# Nanobody variants against a gammaproteobacterial flavodoxin

The target was a flavodoxin from Gammaproteobacteria, a small protein that carries electrons on a flavin cofactor.

Target sequence: MSKEVGLFYGSTTGNTESCAELIATHVGPERVDLHELATDGLAGLGNYNYLILGIPTWDYGELQEDWSDVWAELDEVDLNGVRCALFGLGDQVGYGEWFVDAMGALHDKLVSRGALMCGYWPIYGYNFEASRALNESEDYFVGLVLDEDCQSELTADRIAQWVPQVMTAFEL

Starting nanobody (VHH): QLQLVESGGGLVQAGGSLRLSCTASGSNFFQGWFRQGPGKEREFVAYIFWDLVLPYYADSVKGRFTISRDNAKNTLYLQMNSLKSEDTAVYYCAADEPVIAPKRVWGKGTRVTVSS

Structure prediction before any mutation:
Amino acid sequence: MSKEVGLFYGSTTGNTESCAELIATHVGPERVDLHELATDGLAGLGNYNYLILGIPTWDYGELQEDWSDVWAELDEVDLNGVRCALFGLGDQVGYGEWFVDAMGALHDKLVSRGALMCGYWPIYGYNFEASRALNESEDYFVGLVLDEDCQSELTADRIAQWVPQVMTAFEL
Amino acid sequence: QLQLVESGGGLVQAGGSLRLSCTASGSNFFQGWFRQGPGKEREFVAYIFWDLVLPYYADSVKGRFTISRDNAKNTLYLQMNSLKSEDTAVYYCAADEPVIAPKRVWGKGTRVTVSS
């Protein structure tokens, strides 16, 4: 029996996986199913009306490889009526011109499939040059932004503040 | 729907203090203060997340202004100390509605005038 929330993530070095696990703890382990793309791909995605999706940005704004592998499959998914929230990992000092760009690309893909996006996050507390993950007003990222390279000490507090916002927007 | 009402503005002499309040009529998660001085664009002053862990300040007010929130009263405060003439502005409270996509809601503003 699928739980209320599906959490899907791609992780190469384990940082995204660690963040996904902490998010799941805040959601409640009995309320969320964790799905690593390397193991499950997008299998079971259609079982959920509420999705949390995690993606790190690599190199100069590129998709993480597990997400790249399933990218075309997303074009076959129907997300009308599904509420989605994103979290993205980036390095604001090392790659500040492409900060969390992969999350922005994923956001746009999900919107194109009919998703109702939740969990936007204010830009304050970061120091970056440019990002494709900004909303129209540029006051918000289109999801939670985590930086395990430069600001790992803030991750727990950011997740703790973000998850209640997401659950409220999910009406859960 | 979310509504924001600011209060506490007024005329104050340089070096003085004021406390601004912003009461929200509904649930919200992200709140901040902005200001718009004469002939200037609206600028960021201070921002606070829900549980007061991550307050952020513009450099021009750091050490002089303190943002805080009383969750029981659903009220955001801005304590402004050591006021300067350049702090003269209309101060706006801003917050997000708890909706699917964020929609920033602004109060009507409260005027602060700092006389020399």

The site combined target loops bearing Tyr120, Trp121, Pro122, Tyr124, Asp139 and Tyr140 with a neighboring helix that presented Gln161, Gln165 and Thr168. Numbering runs sequentially along each chain and follows no antibody scheme.

All structures and binding outcomes here were computed predictions, not measurements. Each mutant was built from and compared with the baseline, the best design up to that point.

## F30M

Replacing Phe30 in the binder's CDR1 with methionine left predicted binding about the same. The ring had rested against target Trp121 and Pro122, whereas methionine reached only Pro122. Binder Phe29 also lost touch with target Gln165. These contacts apparently mattered little in this pose, and the starting design remained the baseline.

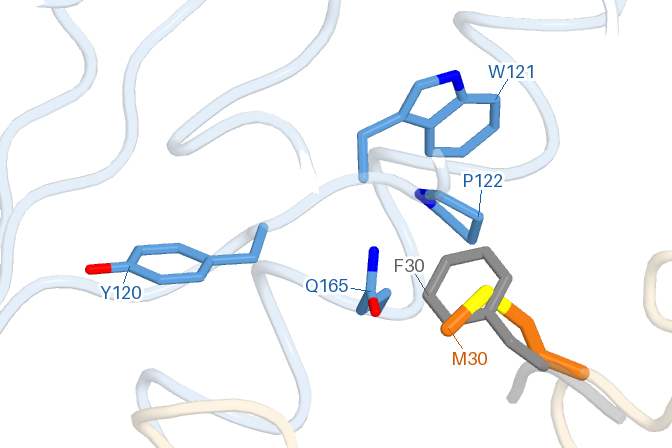
F30M with target Tyr120, Trp121, Pro122 and Gln165, showing the old side chain in gray, the new in orange and the target in blue. Dashes in these pictures mark polar contacts in a single prediction; the discussion ignores those that don't recur across predictions.

## F30N

Asparagine at the same position was neither favored nor disfavored by the calculation. It gave up the packing against target Trp121 and Pro122 and hydrogen-bonded to Gln165 instead. The polar contact may have offset the lost nonpolar ones. Phe30 stayed.

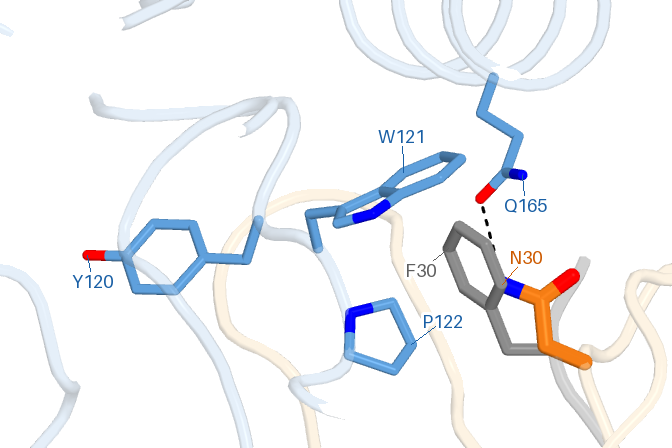
F30N beside target Trp121, Pro122 and Gln165.

## F49Y

The CDR2 swap F49Y made no appreciable difference to predicted binding. Tyrosine lay against target Trp121, Pro122 and Gln161 just as phenylalanine had, suggesting that the added hydroxyl had room but no useful partner. The swap was not kept.

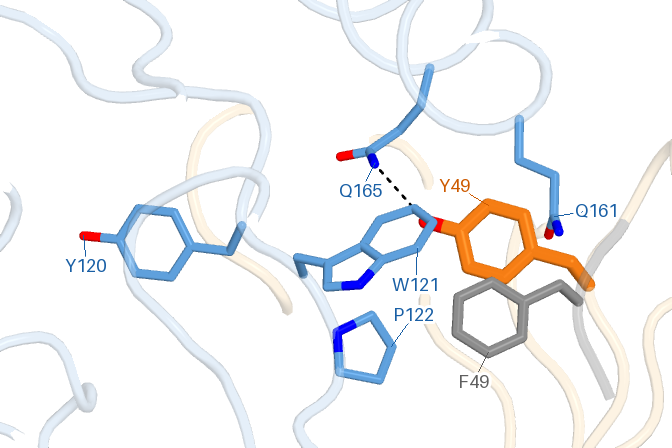
F49Y with target Trp121, Pro122 and Gln161.

## Y56S and D96V

A mutant combining Y56S, at the end of CDR2, with D96V in CDR3 was predicted to bind far worse. Binder Tyr56 had covered target Tyr124 and Gly125, while binder Asp96 had hydrogen-bonded to target Tyr140. The mutant could not be placed reliably on the target, so its contacts were unknown. Serine lacks a ring and valine's side chain cannot hydrogen-bond, so either swap could have been responsible. Both were dropped.

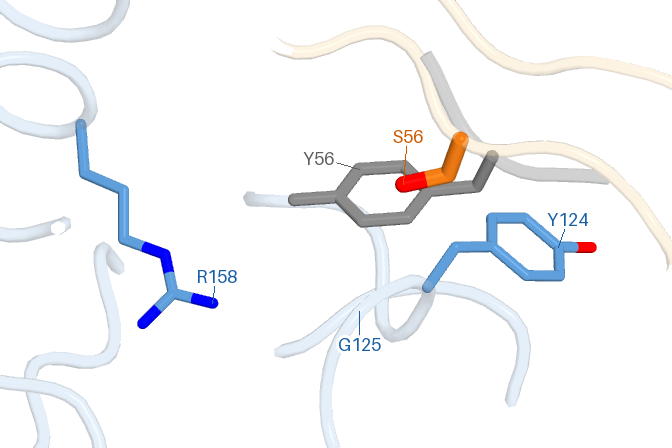
Y56S with target Tyr124, Gly125 and Arg158.

## Q31M and E97N

Together, Q31M at the end of CDR1 and E97N in CDR3 were predicted to boost binding greatly. Neither original residue had a persistent target contact, and Met31 gained none. Asn97, however, hydrogen-bonded to target Gln165. The pose shifted, and binder Pro98 settled against target Tyr120 and Trp121, forming a main-chain hydrogen bond with Tyr120, while binder Ile100 left target Leu116 and Met117.

A short neutral amide may have seated CDR3 better than a longer, charged glutamate, but Met31 could also have acted from within the nanobody. Their shares were not separated, and both entered the new baseline.

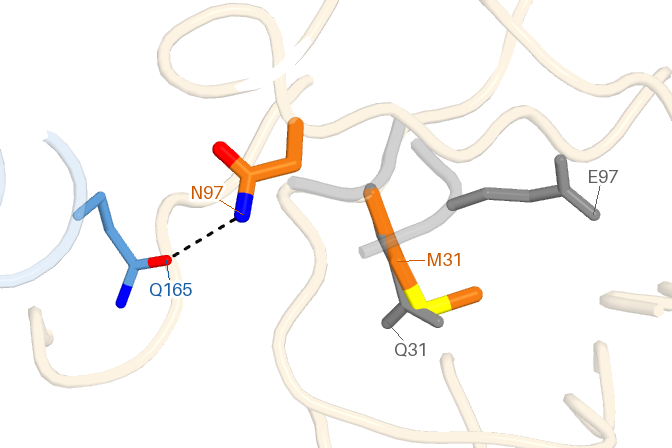
E97N and Q31M with target Gln165, the old binder superimposed on the new pose.

## Y47Q

The calculation strongly disfavored Y47Q, at the base of CDR2. Binder Tyr47 had spanned target Pro122 and Tyr124, and glutamine retained only Tyr124. The binder shifted, losing the hydrogen bonds from its Asn97 to target Gln165 and from its Pro98 to target Tyr120. Tyrosine seemed to help hold the orientation that CDR3 needed, and it was retained.

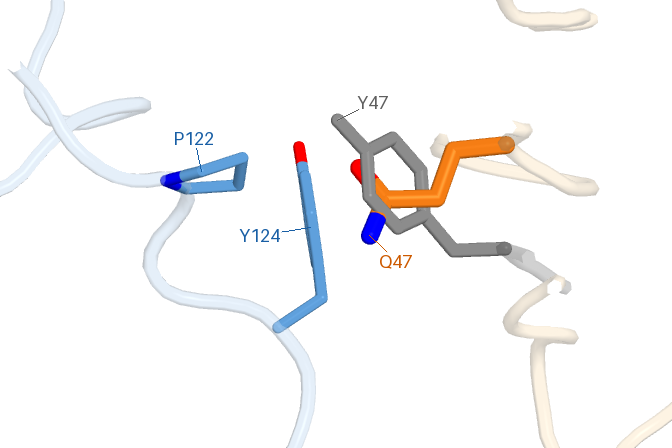
Y47Q with target Pro122 and Tyr124.

## P98S

Serine in place of CDR3 Pro98 was predicted to impair binding severely. Proline had nestled among target Tyr120, Trp121, Pro122 and Tyr140, with its backbone bonded to that of Tyr120. Serine made no lasting contact, and neighboring binder Val99 lost its main-chain bond to target Gly119. Proline probably supplied both a nonpolar surface and the rigidity to align the two backbones. The baseline stood.

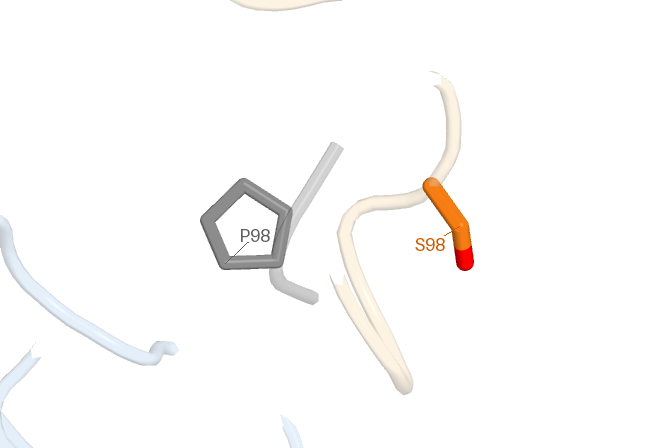
P98S with the old binder overlaid on the new pose and no target residue near enough to draw.

## D51T

With D51T in CDR2, predicted binding was essentially unchanged. Aspartate had no consistent partner in this baseline, and threonine only grazed target Gln161. The negative charge seemed dispensable, but removing it offered no advantage, so Asp51 stayed.

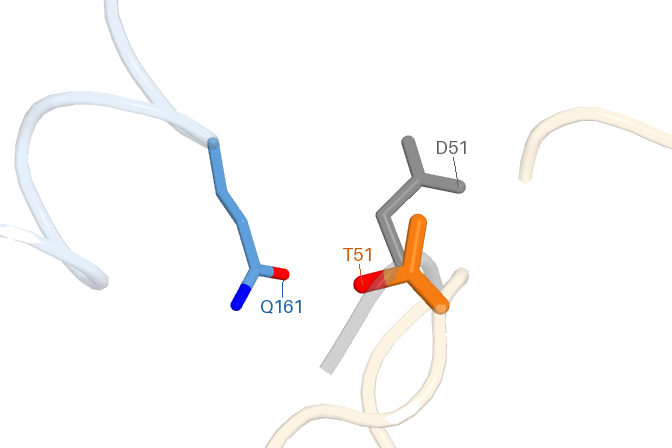
D51T near target Gln161.

## W50L

The CDR2 mutant W50L was predicted to bind better. Tryptophan had leaned on target Gln161 and made a backbone hydrogen bond to it, whereas leucine lay against Gln165, one helical turn along. The smaller side chain may have fitted the helix surface more easily, although the exchange of contacts alone did not explain the gain. Leu50 joined the baseline.

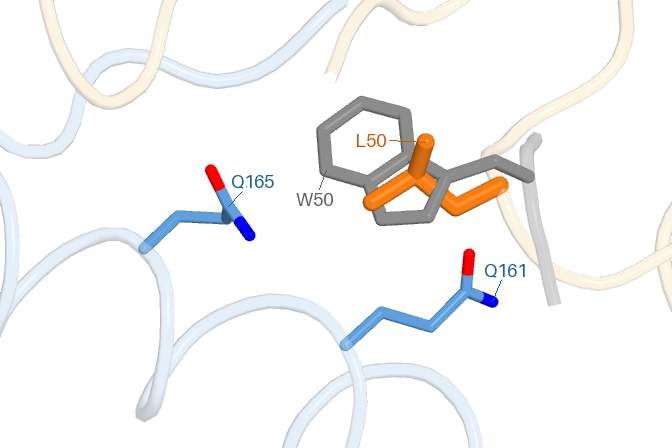
W50L with target Gln161 and Gln165.

## P55I

Swapping CDR2 Pro55 for isoleucine was predicted to improve binding. Neither residue held a contact with the target, but adjacent binder Leu54 now packed against target Trp121 and Arg158. The effect was plausibly indirect, with release of proline's backbone constraint letting its neighbor reach the surface. Ile55 was carried forward.

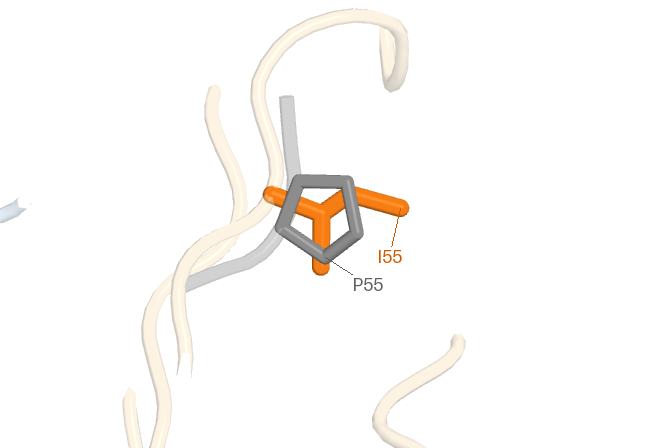
P55I, with no target residue close enough to be shown.

## I100G

The CDR3 swap I100G was predicted to diminish binding. Isoleucine had rested on target Thr168, while glycine merely brushed Cys118, Tyr120 and Ala169. Binder Leu50, Asn97 and Pro98 also lost hydrogen bonds to the target. Removing the branched side chain may have both cost packing and loosened the loop, and the swap was set aside.

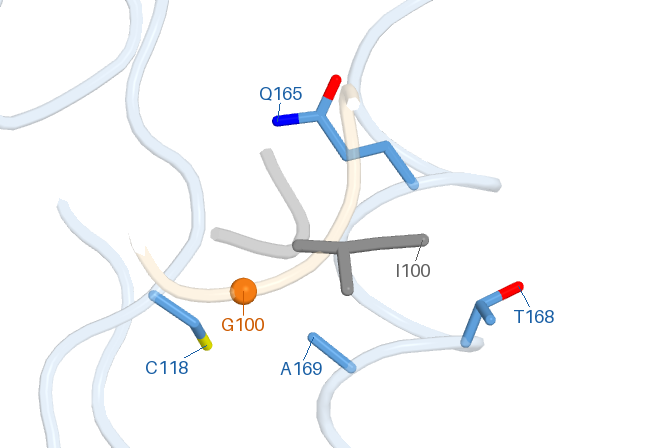
I100G with target Cys118, Gln165, Thr168 and Ala169.

## Y47F

Y47F, which removed only a hydroxyl from the binder, was predicted to bind far worse. Phenylalanine still met target Pro122 and Tyr124, yet the hydrogen bonds from binder Leu50 and Asn97 to the target helix disappeared. Taken with Y47Q, this suggested that neither a polar group nor a ring sufficed alone. No target partner for the hydroxyl was evident, so its role remained unexplained. Tyr47 stayed.

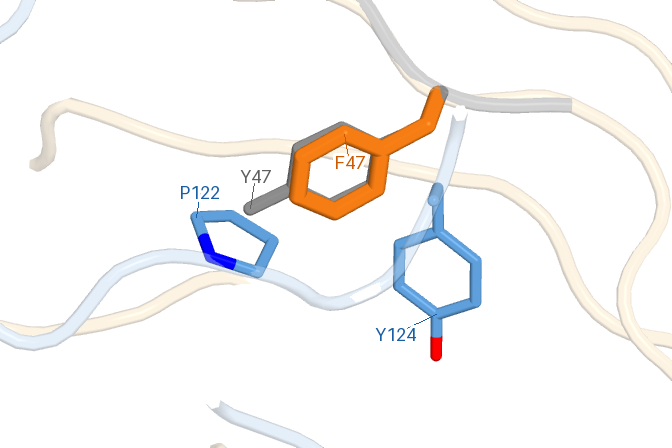
Y47F against target Pro122 and Tyr124.

## F30Y and N97D

The pairing of F30Y in CDR1 with N97D in CDR3 was disfavored by the calculation. Tyr30 preserved phenylalanine's contacts with target Pro122 and Gln161. Asp97 lost the hydrogen bond to target Gln165, and binder Pro98 came away from target Tyr120 and Trp121. Aspartate resembles asparagine in shape but is charged and lacks its side-chain hydrogen-bond donor. That made N97D the likelier cause, though it was not isolated. Neither swap was kept.

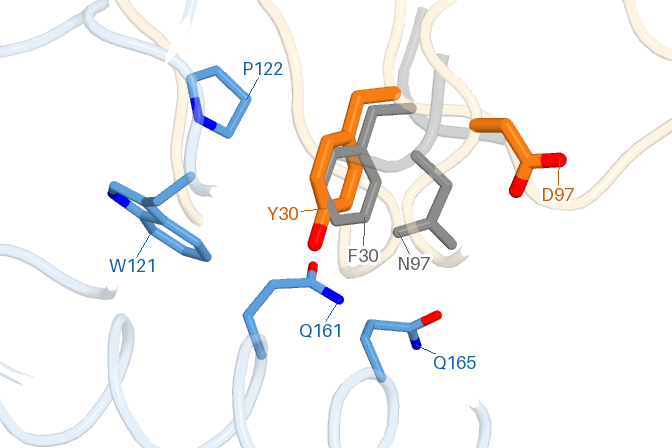
F30Y and N97D with target Trp121, Pro122, Gln161 and Gln165.

## D96W

Tryptophan in place of CDR3 Asp96 was predicted to diminish binding sharply. Aspartate had both touched and hydrogen-bonded to target Tyr140, whereas the indole lay against Tyr124. Aromatic bulk appeared to be a poor substitute for a small, well-placed acceptor, and the baseline kept Asp96.

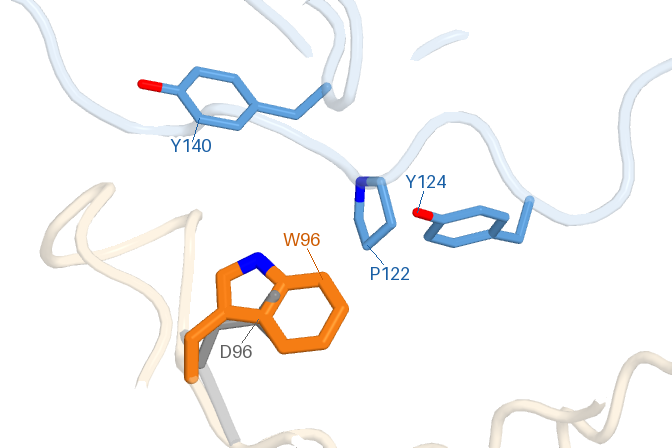
D96W with target Pro122, Tyr124 and Tyr140.

## D51E and N97D

The mutant carrying D51E in CDR2 and N97D in CDR3 was predicted to bind worse. In this baseline Asp51 touched target Gln161 and made a backbone hydrogen bond to it, and glutamate did the same. Asp97 again failed to engage target Gln165. The repeated loss strengthened the case for an amide at binder position 97, without excluding a cost from Glu51. Both swaps were discarded.

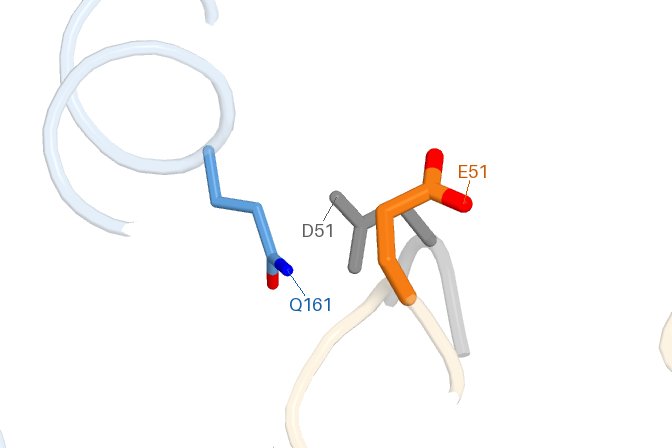
D51E beside target Gln161.

## I100M

Methionine at CDR3 position 100 was predicted to impair binding. It contacted target Ala169 where isoleucine had met Thr168, and binder Pro98 lost its main-chain bond to target Tyr120 and its contact with Trp121. Since glycine had broken the same bond, isoleucine's branched shape may have mattered more than hydrophobicity alone. Ile100 remained.

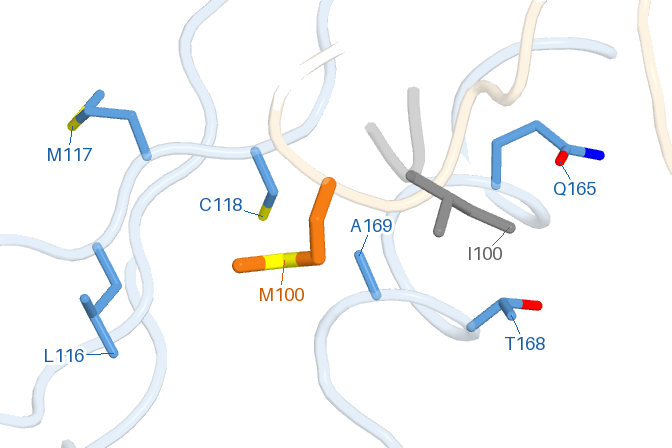
I100M with target Cys118, Thr168, Ala169 and nearby residues.

## R104Y

R104Y, near the end of CDR3, was heavily disfavored by the calculation. Arginine had formed a salt bridge with target Asp139 and a hydrogen bond with Tyr124. Tyrosine touched target Asp139 and Tyr140 but replaced neither interaction. The pose moved, and binder Asn97 and Pro98 lost their hydrogen bonds to the target. The charge pair probably anchored this edge of the interface, and Arg104 was retained.

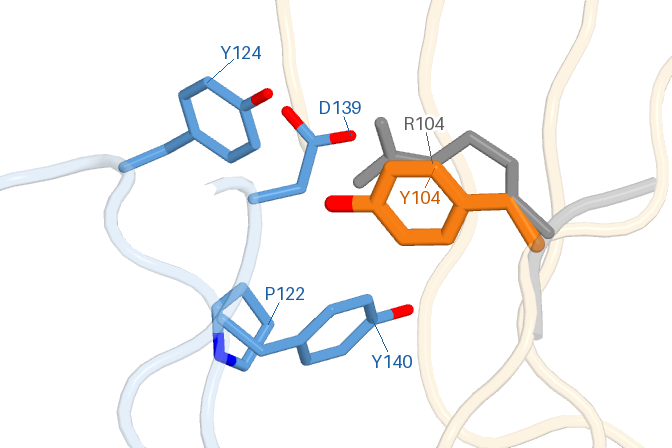
R104Y with target Pro122, Tyr124, Asp139 and Tyr140.

## The resulting design and the target's preferences

The best design in the series carried Q31M, W50L, P55I and E97N, and it was predicted to bind far better than the start.

Final sequence: QLQLVESGGGLVQAGGSLRLSCTASGSNFFMGWFRQGPGKEREFVAYIFLDLVLIYYADSVKGRFTISRDNAKNTLYLQMNSLKSEDTAVYYCAADNPVIAPKRVWGKGTRVTVSS

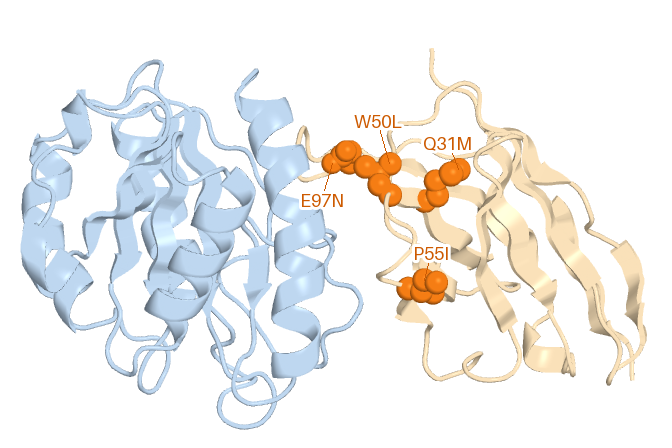
The whole final complex, with the target in pale blue, the binder in pale orange and side chains that differ from the start as orange spheres.

The predictions favored a binder that covered the target's Trp121, Pro122 and Tyr124 with aromatic rings, supplied by its Phe30, Phe34, Phe44, Tyr47, Phe49 and Tyr56. Tyrosine was strongly preferred at 47, whereas 30 and 49 tolerated the swaps tried singly in the starting design. Alongside these rings, binder Pro98 and Val99 paired their backbone with target Gly119 and Tyr120, with proline favored at 98 and branched isoleucine at 100.

Around that core, the calculation favored matched polar partners: a small acceptor at binder 96 for target Tyr140, arginine at 104 for target Asp139 and, judging from paired swaps, a neutral amide at 97 for target Gln165. In CDR2 it preferred leucine to tryptophan at 50 and isoleucine to proline at 55. The changes to avoid, by these predictions, were losing the ring or hydroxyl at 47, putting aromatics at 96 or 104, introducing flexible residues at 98 or 100, and probably placing a negative charge at 97.